Substitutions in a minibinder against a bacterial lysozyme

The starting design is an 84-residue minibinder that lays its first two helices against a patch of helix and loop near the C-terminal end of a bacterial lysozyme sequence.

Target: MKISKKGLDLIKYFEQLRLTAYYCPANVLTIGYGHTGHDVHEGLTITQEHATDLLLDDVARFETCVNHTISKPLTQNQFDALVSLAYNIGETAFSRSTLAKEINQDPTSKAVRQQYMLWVKAKGRVLPGLVVRRSKELALYFA

Starting design: MLSRKEVIRESRRLAHIYIRLLRAEELTASEIELFIDFFALLDRHPDLFDDDNDEDEYTEESEAILARAREYIARINAMLAANQ

The predicted pose of the binder on its target:
């Protein structure tokens, strides 16, 4: 499966768009919707359209991750939500998650909601922004 | 009236309660929206609601944001009390 516009718009909603290269808190040159790589240098500027193209390219590996990890048929909404989650938490965390195991048992299970809402912490703290993000991803998943 | 640090502490408590109630499917759509509006307010103002920032800000804007946060906390606590 591939992410739909609805899923891409969900990722864009939570990723801050920056059209000029900047240093993220980890001191990595970043641009667009969180894109990093050797193509990003100081003073680089891009259009919003280019930022969207970079996001589509960056999302591809998370699409692959979800497609390879989940053995059950998914709706487009479920797939879009999971790609958004994997994009945020990383491929390894998603593929090894109890959430992925529960989805492979039953994508409609109550346990999916329970496991999804565990991904709300950074540095041992529950972050309001992650609570919002998980909640909106879940709303899409069960829509 | 809750201080900035008290608002931060309350927000963490309410986030844990929200997660527990959401996982148990014990929230209506309007109750979920109330929690989400509160958390979105906090997320839009990370410098004000970051526990690692020890400075209290005294700008009119920051005081207005804190007042909104206090009002959300009061509304959520009243909703939780009514559901007991």
């Amino acid at each position: 499966m591939k992410i739909s516009k609805k899923g891409l718009d969900l990722i864009k909603y939570f990723e801050q768009l920056r059209l000029t290269a900047y240093y993220c808190p980890a001191n990595v040159l970043t641009i667009g919707y969180g894109h990093t790589g050797h193509d990003v240098h100081e003073g680089l500027t891009i259009t919003q359209e280019h930022a969207t193209d970079l996001l589509l390219d960056d999302v591809a590996r998370f699409e692959t991750c979800v497609n390879h990890t989940i053995s059950k048929p998914l709706t487009q909404n479920q797939f879009d939500a999971l790609v958004s989650l994997a994009y945020n938490i990383g491929e390894t965390a998603f593929s090894r998650s109890t959430l992925a195991k529960e989805i492979n048992q039953d994508p409609t299970s109550k346990a999916v909601r329970q496991q999804y809402m565990l991904w709300v912490k950074a540095k041992g703290r529950v972050l309001p922004g992650l609570v919002v993000r998980r909640s909106k991803e879940l709303a899409l998943y069960f829509a | 009236m809750l201080s900035r640090k008290e608002v931060i502490r309350e927000s963490r408590r309410l986030a844990h309660i929200y997660i527990r109630l959401l996982r148990a499917e014990e929230l209506t759509a309007s109750e979920i929206e109330l929690f989400i509006d509160f958390f979105a307010l906090l997320d839009r103002h990370p410098d004000l609601f970051d526990d690692d920032n020890d400075e209290d800000e005294y700008t009119e804007e920051s005081e207005a944001i804190l007042a909104r946060a206090r009002e959300y906390i009061a509304r959520i606590n009243a909703m939780l009390a009514a559901n007991q």

All structures and binding effects described here are computed, and none is measured.

From the binder's first helix, Tyr18 rests on target Val131 and hydrogen bonds to Ser135, while His16, Leu22 and Arg23 meet target Val126, Met117 and Gln114, respectively. From the second helix, Ile36 lies against target Val132 and Ser135, Phe39 against Pro128 and Val131, Leu42 against Pro128, and Asp43 against Gly129. In the binder's loops, Glu25 touches target Lys110, and Asp52 forms a salt bridge with target Arg125, which also lies near binder Arg12.

1. Introduced into the binder, Asp43Ala gives a predicted affinity that is greatly improved over the start. The aspartate, on the second helix, presses against target Gly129, whereas alanine only grazes Pro128 and Gly129. The likely gain is relief from holding a carboxylate against a surface where it sheds water without finding a compensating charge. Ala43 is carried forward.

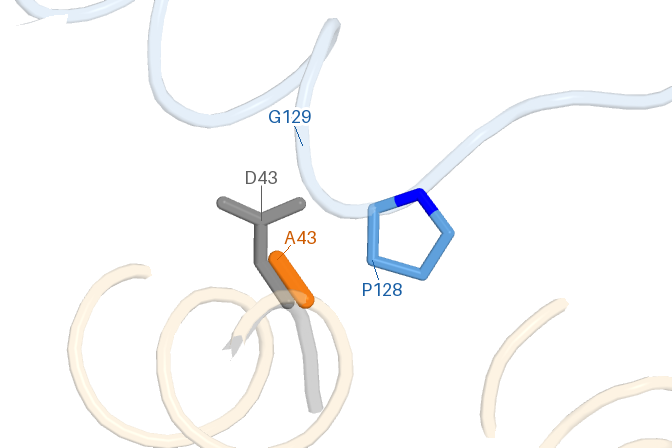
Binder Asp43Ala beside target Pro128 and Gly129, with the old side chain in gray, the new one in orange and the target residues in blue. The close-ups each come from a single predicted structure, whose polar contacts are dashed; the discussion ignores those that don't recur across predictions.

2. The complex formed by the target and the binder bearing Arg12Ile is predicted to be far looser than with the best design so far. Despite their like charges, Arg12 on the first helix lies against target Arg125. Isoleucine makes no lasting contact, and the salt bridge from binder Asp52 to that target arginine also disappears. The long side chain may help organize this charged edge of the interface. Arg12 stays.

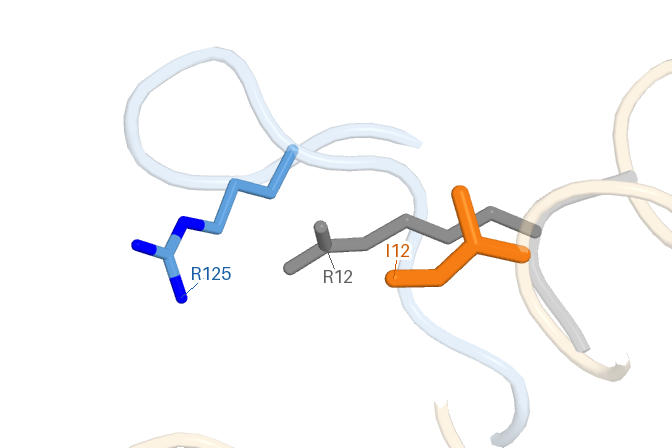
Binder Arg12Ile, shown with target Arg125.

3. Relative to the best design so far, Ile36Tyr sharply weakens the modelled association. Isoleucine, on the second helix, fits against target Val132 and Ser135. The tyrosine variant cannot be placed reliably on the target, so there are no new contacts to interpret. The ring may simply be too large for the space, and Ile36 is retained.

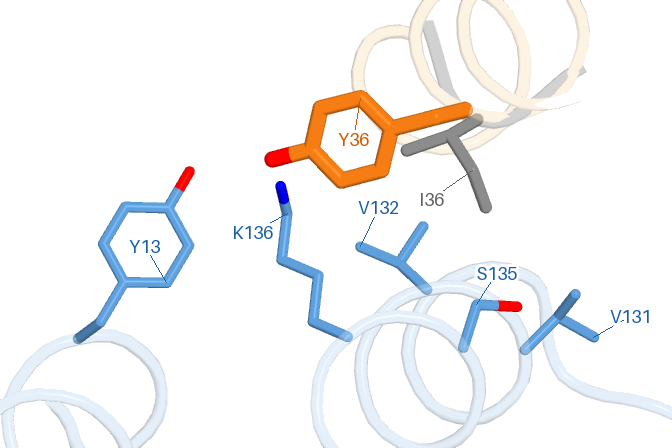
Binder Ile36Tyr, with the variant laid onto the earlier design's pose, near target Tyr13, Val131, Val132, Ser135 and Lys136.

4. On the binder's second helix, Leu42Ser greatly weakens predicted binding. Leucine covers the ring of target Pro128, which the short, polar serine scarcely reaches. A proline ring offers a nonpolar face and no partner for a hydroxyl, so the cost probably comes from lost hydrophobic burial. Leu42 stays.

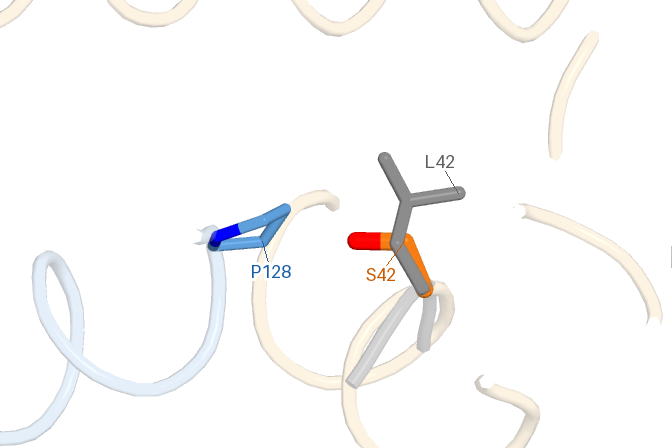
Binder Leu42Ser, shown with target Pro128.

5. Carrying Ala15Met, the binder is predicted to bind better than the best design so far. Alanine on the first helix only brushes target Val126, while methionine extends across Val126 and Pro128. Binder Arg23 also picks up a contact with target Met117. The longer side chain appears to fill space beside the target loop, and Met15 is carried forward with Ala43.

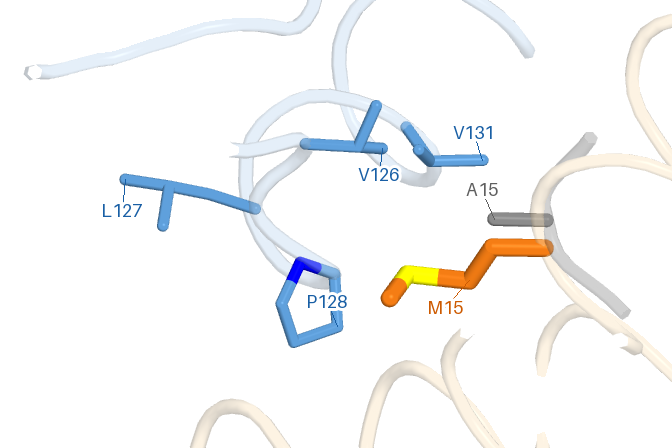
Binder Ala15Met beside target Val126, Leu127, Pro128 and Val131.

6. Introducing Arg23Val improves the binder's computed affinity. Both side chains lie against target Gln114 and Met117 from the first helix, so the contacts alone do not explain the gain. Valine may make them at less cost in flexibility, and it removes a positive charge facing a target helix that bears Lys110 and Arg113. Val23 joins Met15 and Ala43 in the best design so far.

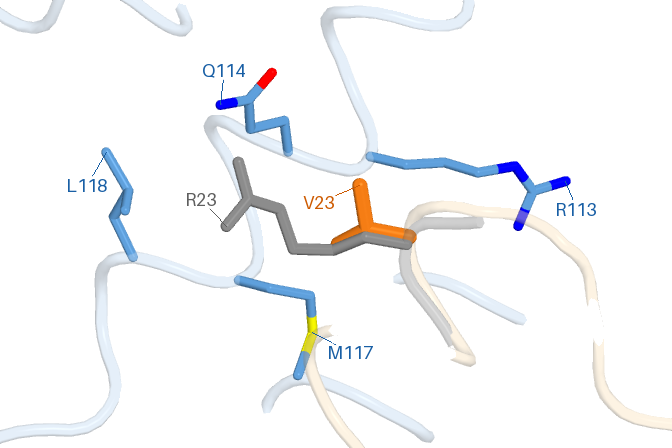
Binder Arg23Val beside target Arg113, Gln114, Met117 and Leu118.

7. With the binder bearing Ala29Pro, the complex is expected to be about as tight as with the best design so far. Neither residue keeps in contact with the target. Proline often disrupts a helix, but this position lies near the start of the second one, where its ring is usually easier to accommodate. The substitution is not kept.

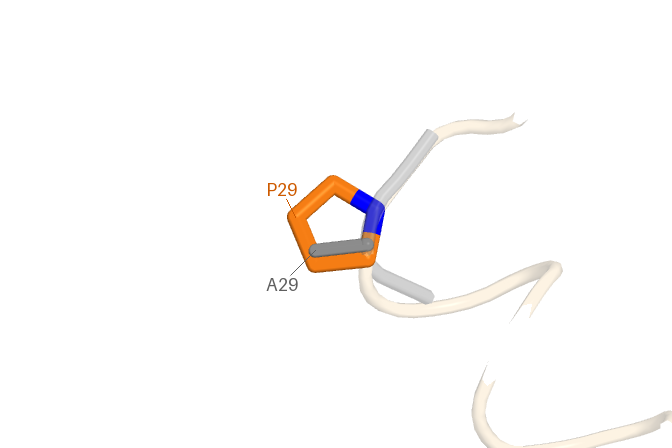
Binder Ala29Pro, with no target residue close enough to be drawn.

8. Compared with the best design so far, Ile36Leu does not appreciably alter the predicted association. Isoleucine here touches target Val132, and leucine reaches both Val132 and Ser135. Taken with the tyrosine variant, this suggests a site that accepts a medium aliphatic side chain with either branching pattern but has little room for an aromatic ring. Ile36 remains.

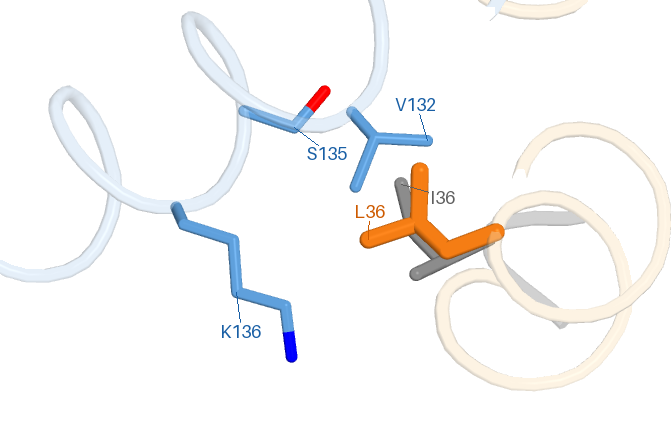
Binder Ile36Leu beside target Val132, Ser135 and Lys136.

9. In the loop between the binder's first two helices, Glu25Gln leaves predicted binding much as it is. In the best design so far, glutamate forms a salt bridge with target Arg113, and glutamine stays against that arginine with a hydrogen bond instead. Elsewhere, binder Leu22 gains contact with target Leu138, and binder Asp50 pairs with target Arg125. A neutral polar partner seems sufficient, although those additions could mask a cost. Glu25 is retained.

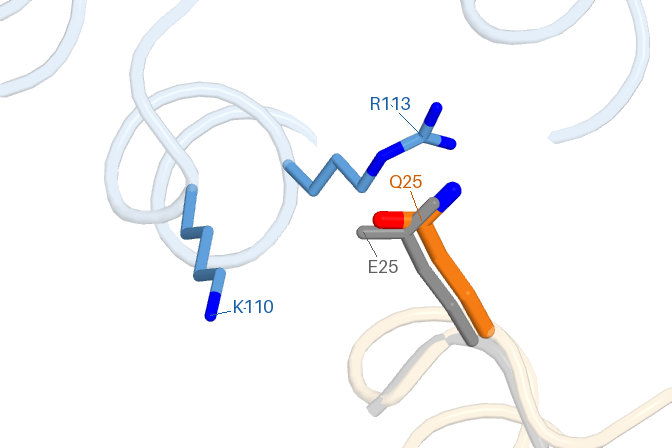
Binder Glu25Gln, shown with target Lys110 and Arg113.

10. Carrying His16Phe, the binder is predicted to bind like the best design so far. Histidine on the first helix now only skims target Val126, whereas phenylalanine settles against it, and a salt bridge appears between binder Asp50 and target Arg125. A nonpolar ring is a reasonable match for valine, and the contacts do not reveal why it brings no benefit. His16 stays.

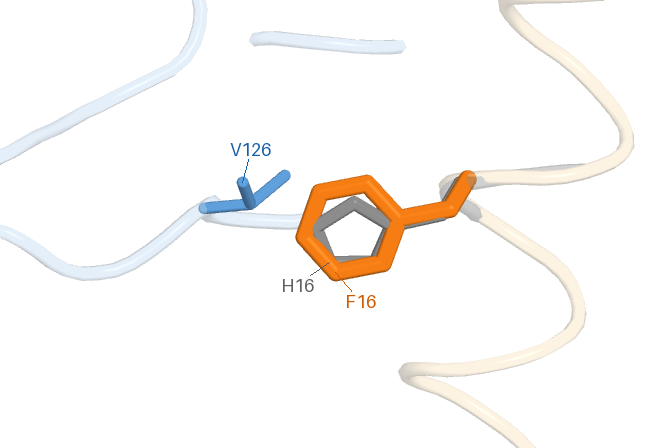
Binder His16Phe beside target Val126.

11. Placed in the binder, Asp50Tyr gives a computed affinity that is essentially conserved. The loop aspartate has no persistent partner in the best design so far, while tyrosine lies on target Arg125 and hydrogen bonds to the backbone of Val126. Binder Ile36 gains contact with target Ser135, and binder Ala43 and Phe49 with target Pro128. However, binder Met15 leaves target Val126, and binder Arg12 is no longer near target Arg125. The interface seems to trade one set of interactions for another, and the substitution is not adopted.

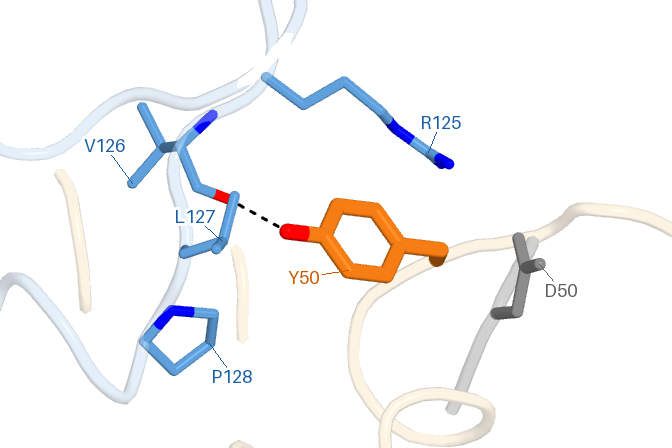
Binder Asp50Tyr, with the old binder laid onto the new pose, beside target Arg125, Val126, Leu127 and Pro128.

12. The complex with the binder bearing Asp50Thr is predicted to be about as tight as with the best design so far. Neither aspartate nor threonine engages the target consistently. With a small polar residue and a large aromatic one both tolerated, this loop position appears to place few demands on its side chain. Asp50 remains.

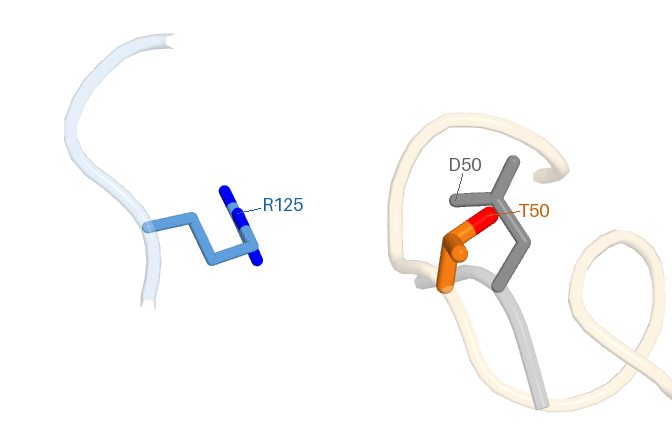
Binder Asp50Thr, shown with target Arg125.

13. Relative to the best design so far, Tyr18Lys severely weakens the computed association. Tyrosine on the first helix lies over target Val131 and Ser135 and hydrogen bonds to the serine. Lysine keeps a hydrogen bond to Ser135 but loses the packing. That points to the ring as the important feature, though placing a charge beside nonpolar surface may add to the cost. Tyr18 stays.

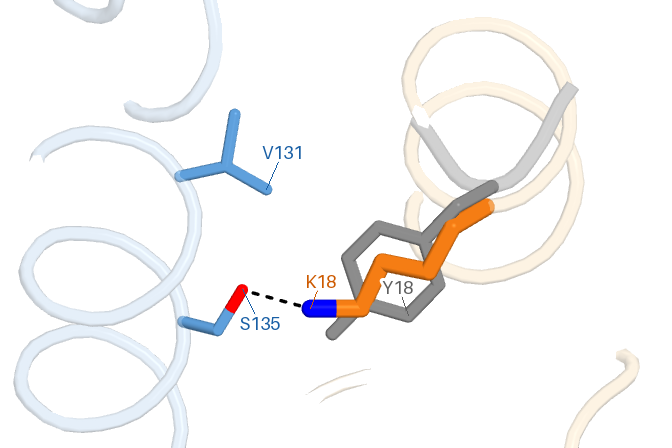
Binder Tyr18Lys beside target Val131 and Ser135.

14. In the binder's acidic loop, Asp52Tyr leaves modelled binding about the same. The salt bridge to target Arg125 gives way to tyrosine packing on that arginine, and binder Asp50 takes over the charge pairing. The neighboring carboxylate plausibly makes up for the missing one. Asp52 is retained.

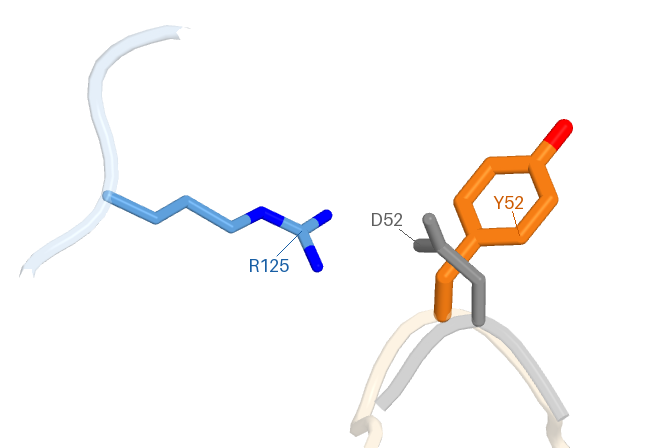
Binder Asp52Tyr, shown with target Arg125.

15. Carrying Phe39Leu, the binder is expected to bind much like the best design so far. From the second helix, leucine touches target Pro128 and Val131 just as phenylalanine does. Binder Ile19, Leu22 and Ala43 also gain contacts with target Val131, Ser135 and Pro128, respectively. Nonpolar coverage seems to matter more than aromaticity here, perhaps with the neighbors closing in around the smaller residue. Phe39 remains.

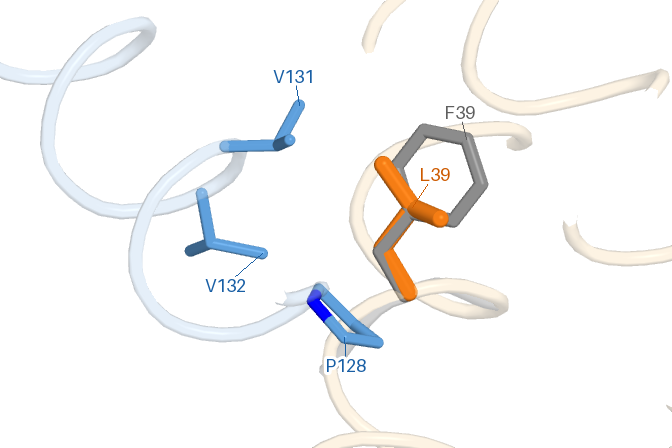
Binder Phe39Leu beside target Pro128, Val131 and Val132.

16. Introduced into the binder, Asp52Lys gives a predicted affinity that is roughly conserved. Lysine loses the aspartate's salt bridge and makes only glancing contact with target Arg125, but binder Asp50 again pairs with the arginine. Tolerance of a charge reversal suggests that the loop can supply its acidic partner from either position. The substitution is not kept.

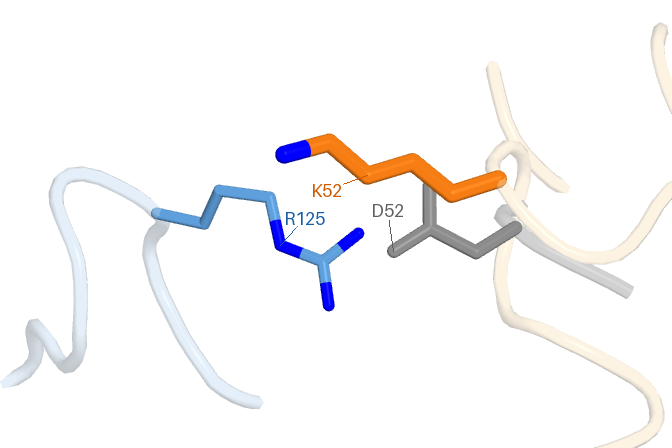
Binder Asp52Lys, shown with target Arg125.

17. With the binder bearing Met15Gln, the modelled complex is about as tight as with the best design so far. Methionine touches target Val126, Pro128 and Val131, and glutamine keeps the contacts with Val126 and Pro128. The two side chains are similar in length, so methionine's predicted advantage over alanine probably owes more to reach than to strict hydrophobicity. Met15 stays.

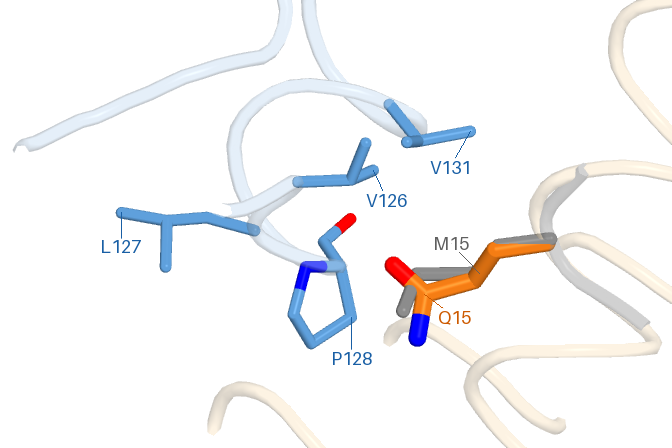
Binder Met15Gln beside target Val126, Leu127, Pro128 and Val131.

The best design of the series is variant 6, which carries Ala15Met + Arg23Val + Asp43Ala. It is predicted to bind far better than the start, and its interface is modelled with confidence.

Final design: MLSRKEVIRESRRLMHIYIRLLVAEELTASEIELFIDFFALLARHPDLFDDDNDEDEYTEESEAILARAREYIARINAMLAANQ

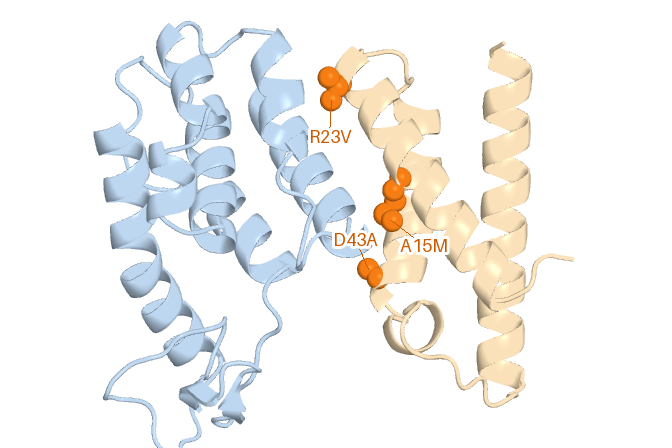
The whole final complex, with the target in pale blue, the binder in pale orange and the side chains from Ala15Met + Arg23Val + Asp43Ala as orange spheres.

Against this target, the predictions favor a binder that covers the largely nonpolar surface formed by target Val126, Pro128, Val131 and Val132. The clearest supports are binder Tyr18, with its ring over target Val131 and Ser135, and binder Leu42 on target Pro128. Around them, binder position 36 suits isoleucine or leucine, position 39 phenylalanine or leucine, and position 15 a side chain long enough to reach the target loop, such as methionine or glutamine. Alanine is favored at binder position 43, opposite target Gly129, and valine at position 23, against target Gln114 and Met117.

At the charged edge, the predictions favor keeping binder Arg12 despite its like charge with target Arg125. Binder positions 50 and 52 each tolerate varied side chains, though loss of both acids together is untested, and positions 16, 25 and 29 are indifferent to the substitutions tried. The things to avoid in the binder are aspartate at 43, a bulky ring at 36, and substitutions that give up packing, as lysine does at 18, serine at 42 and isoleucine at 12.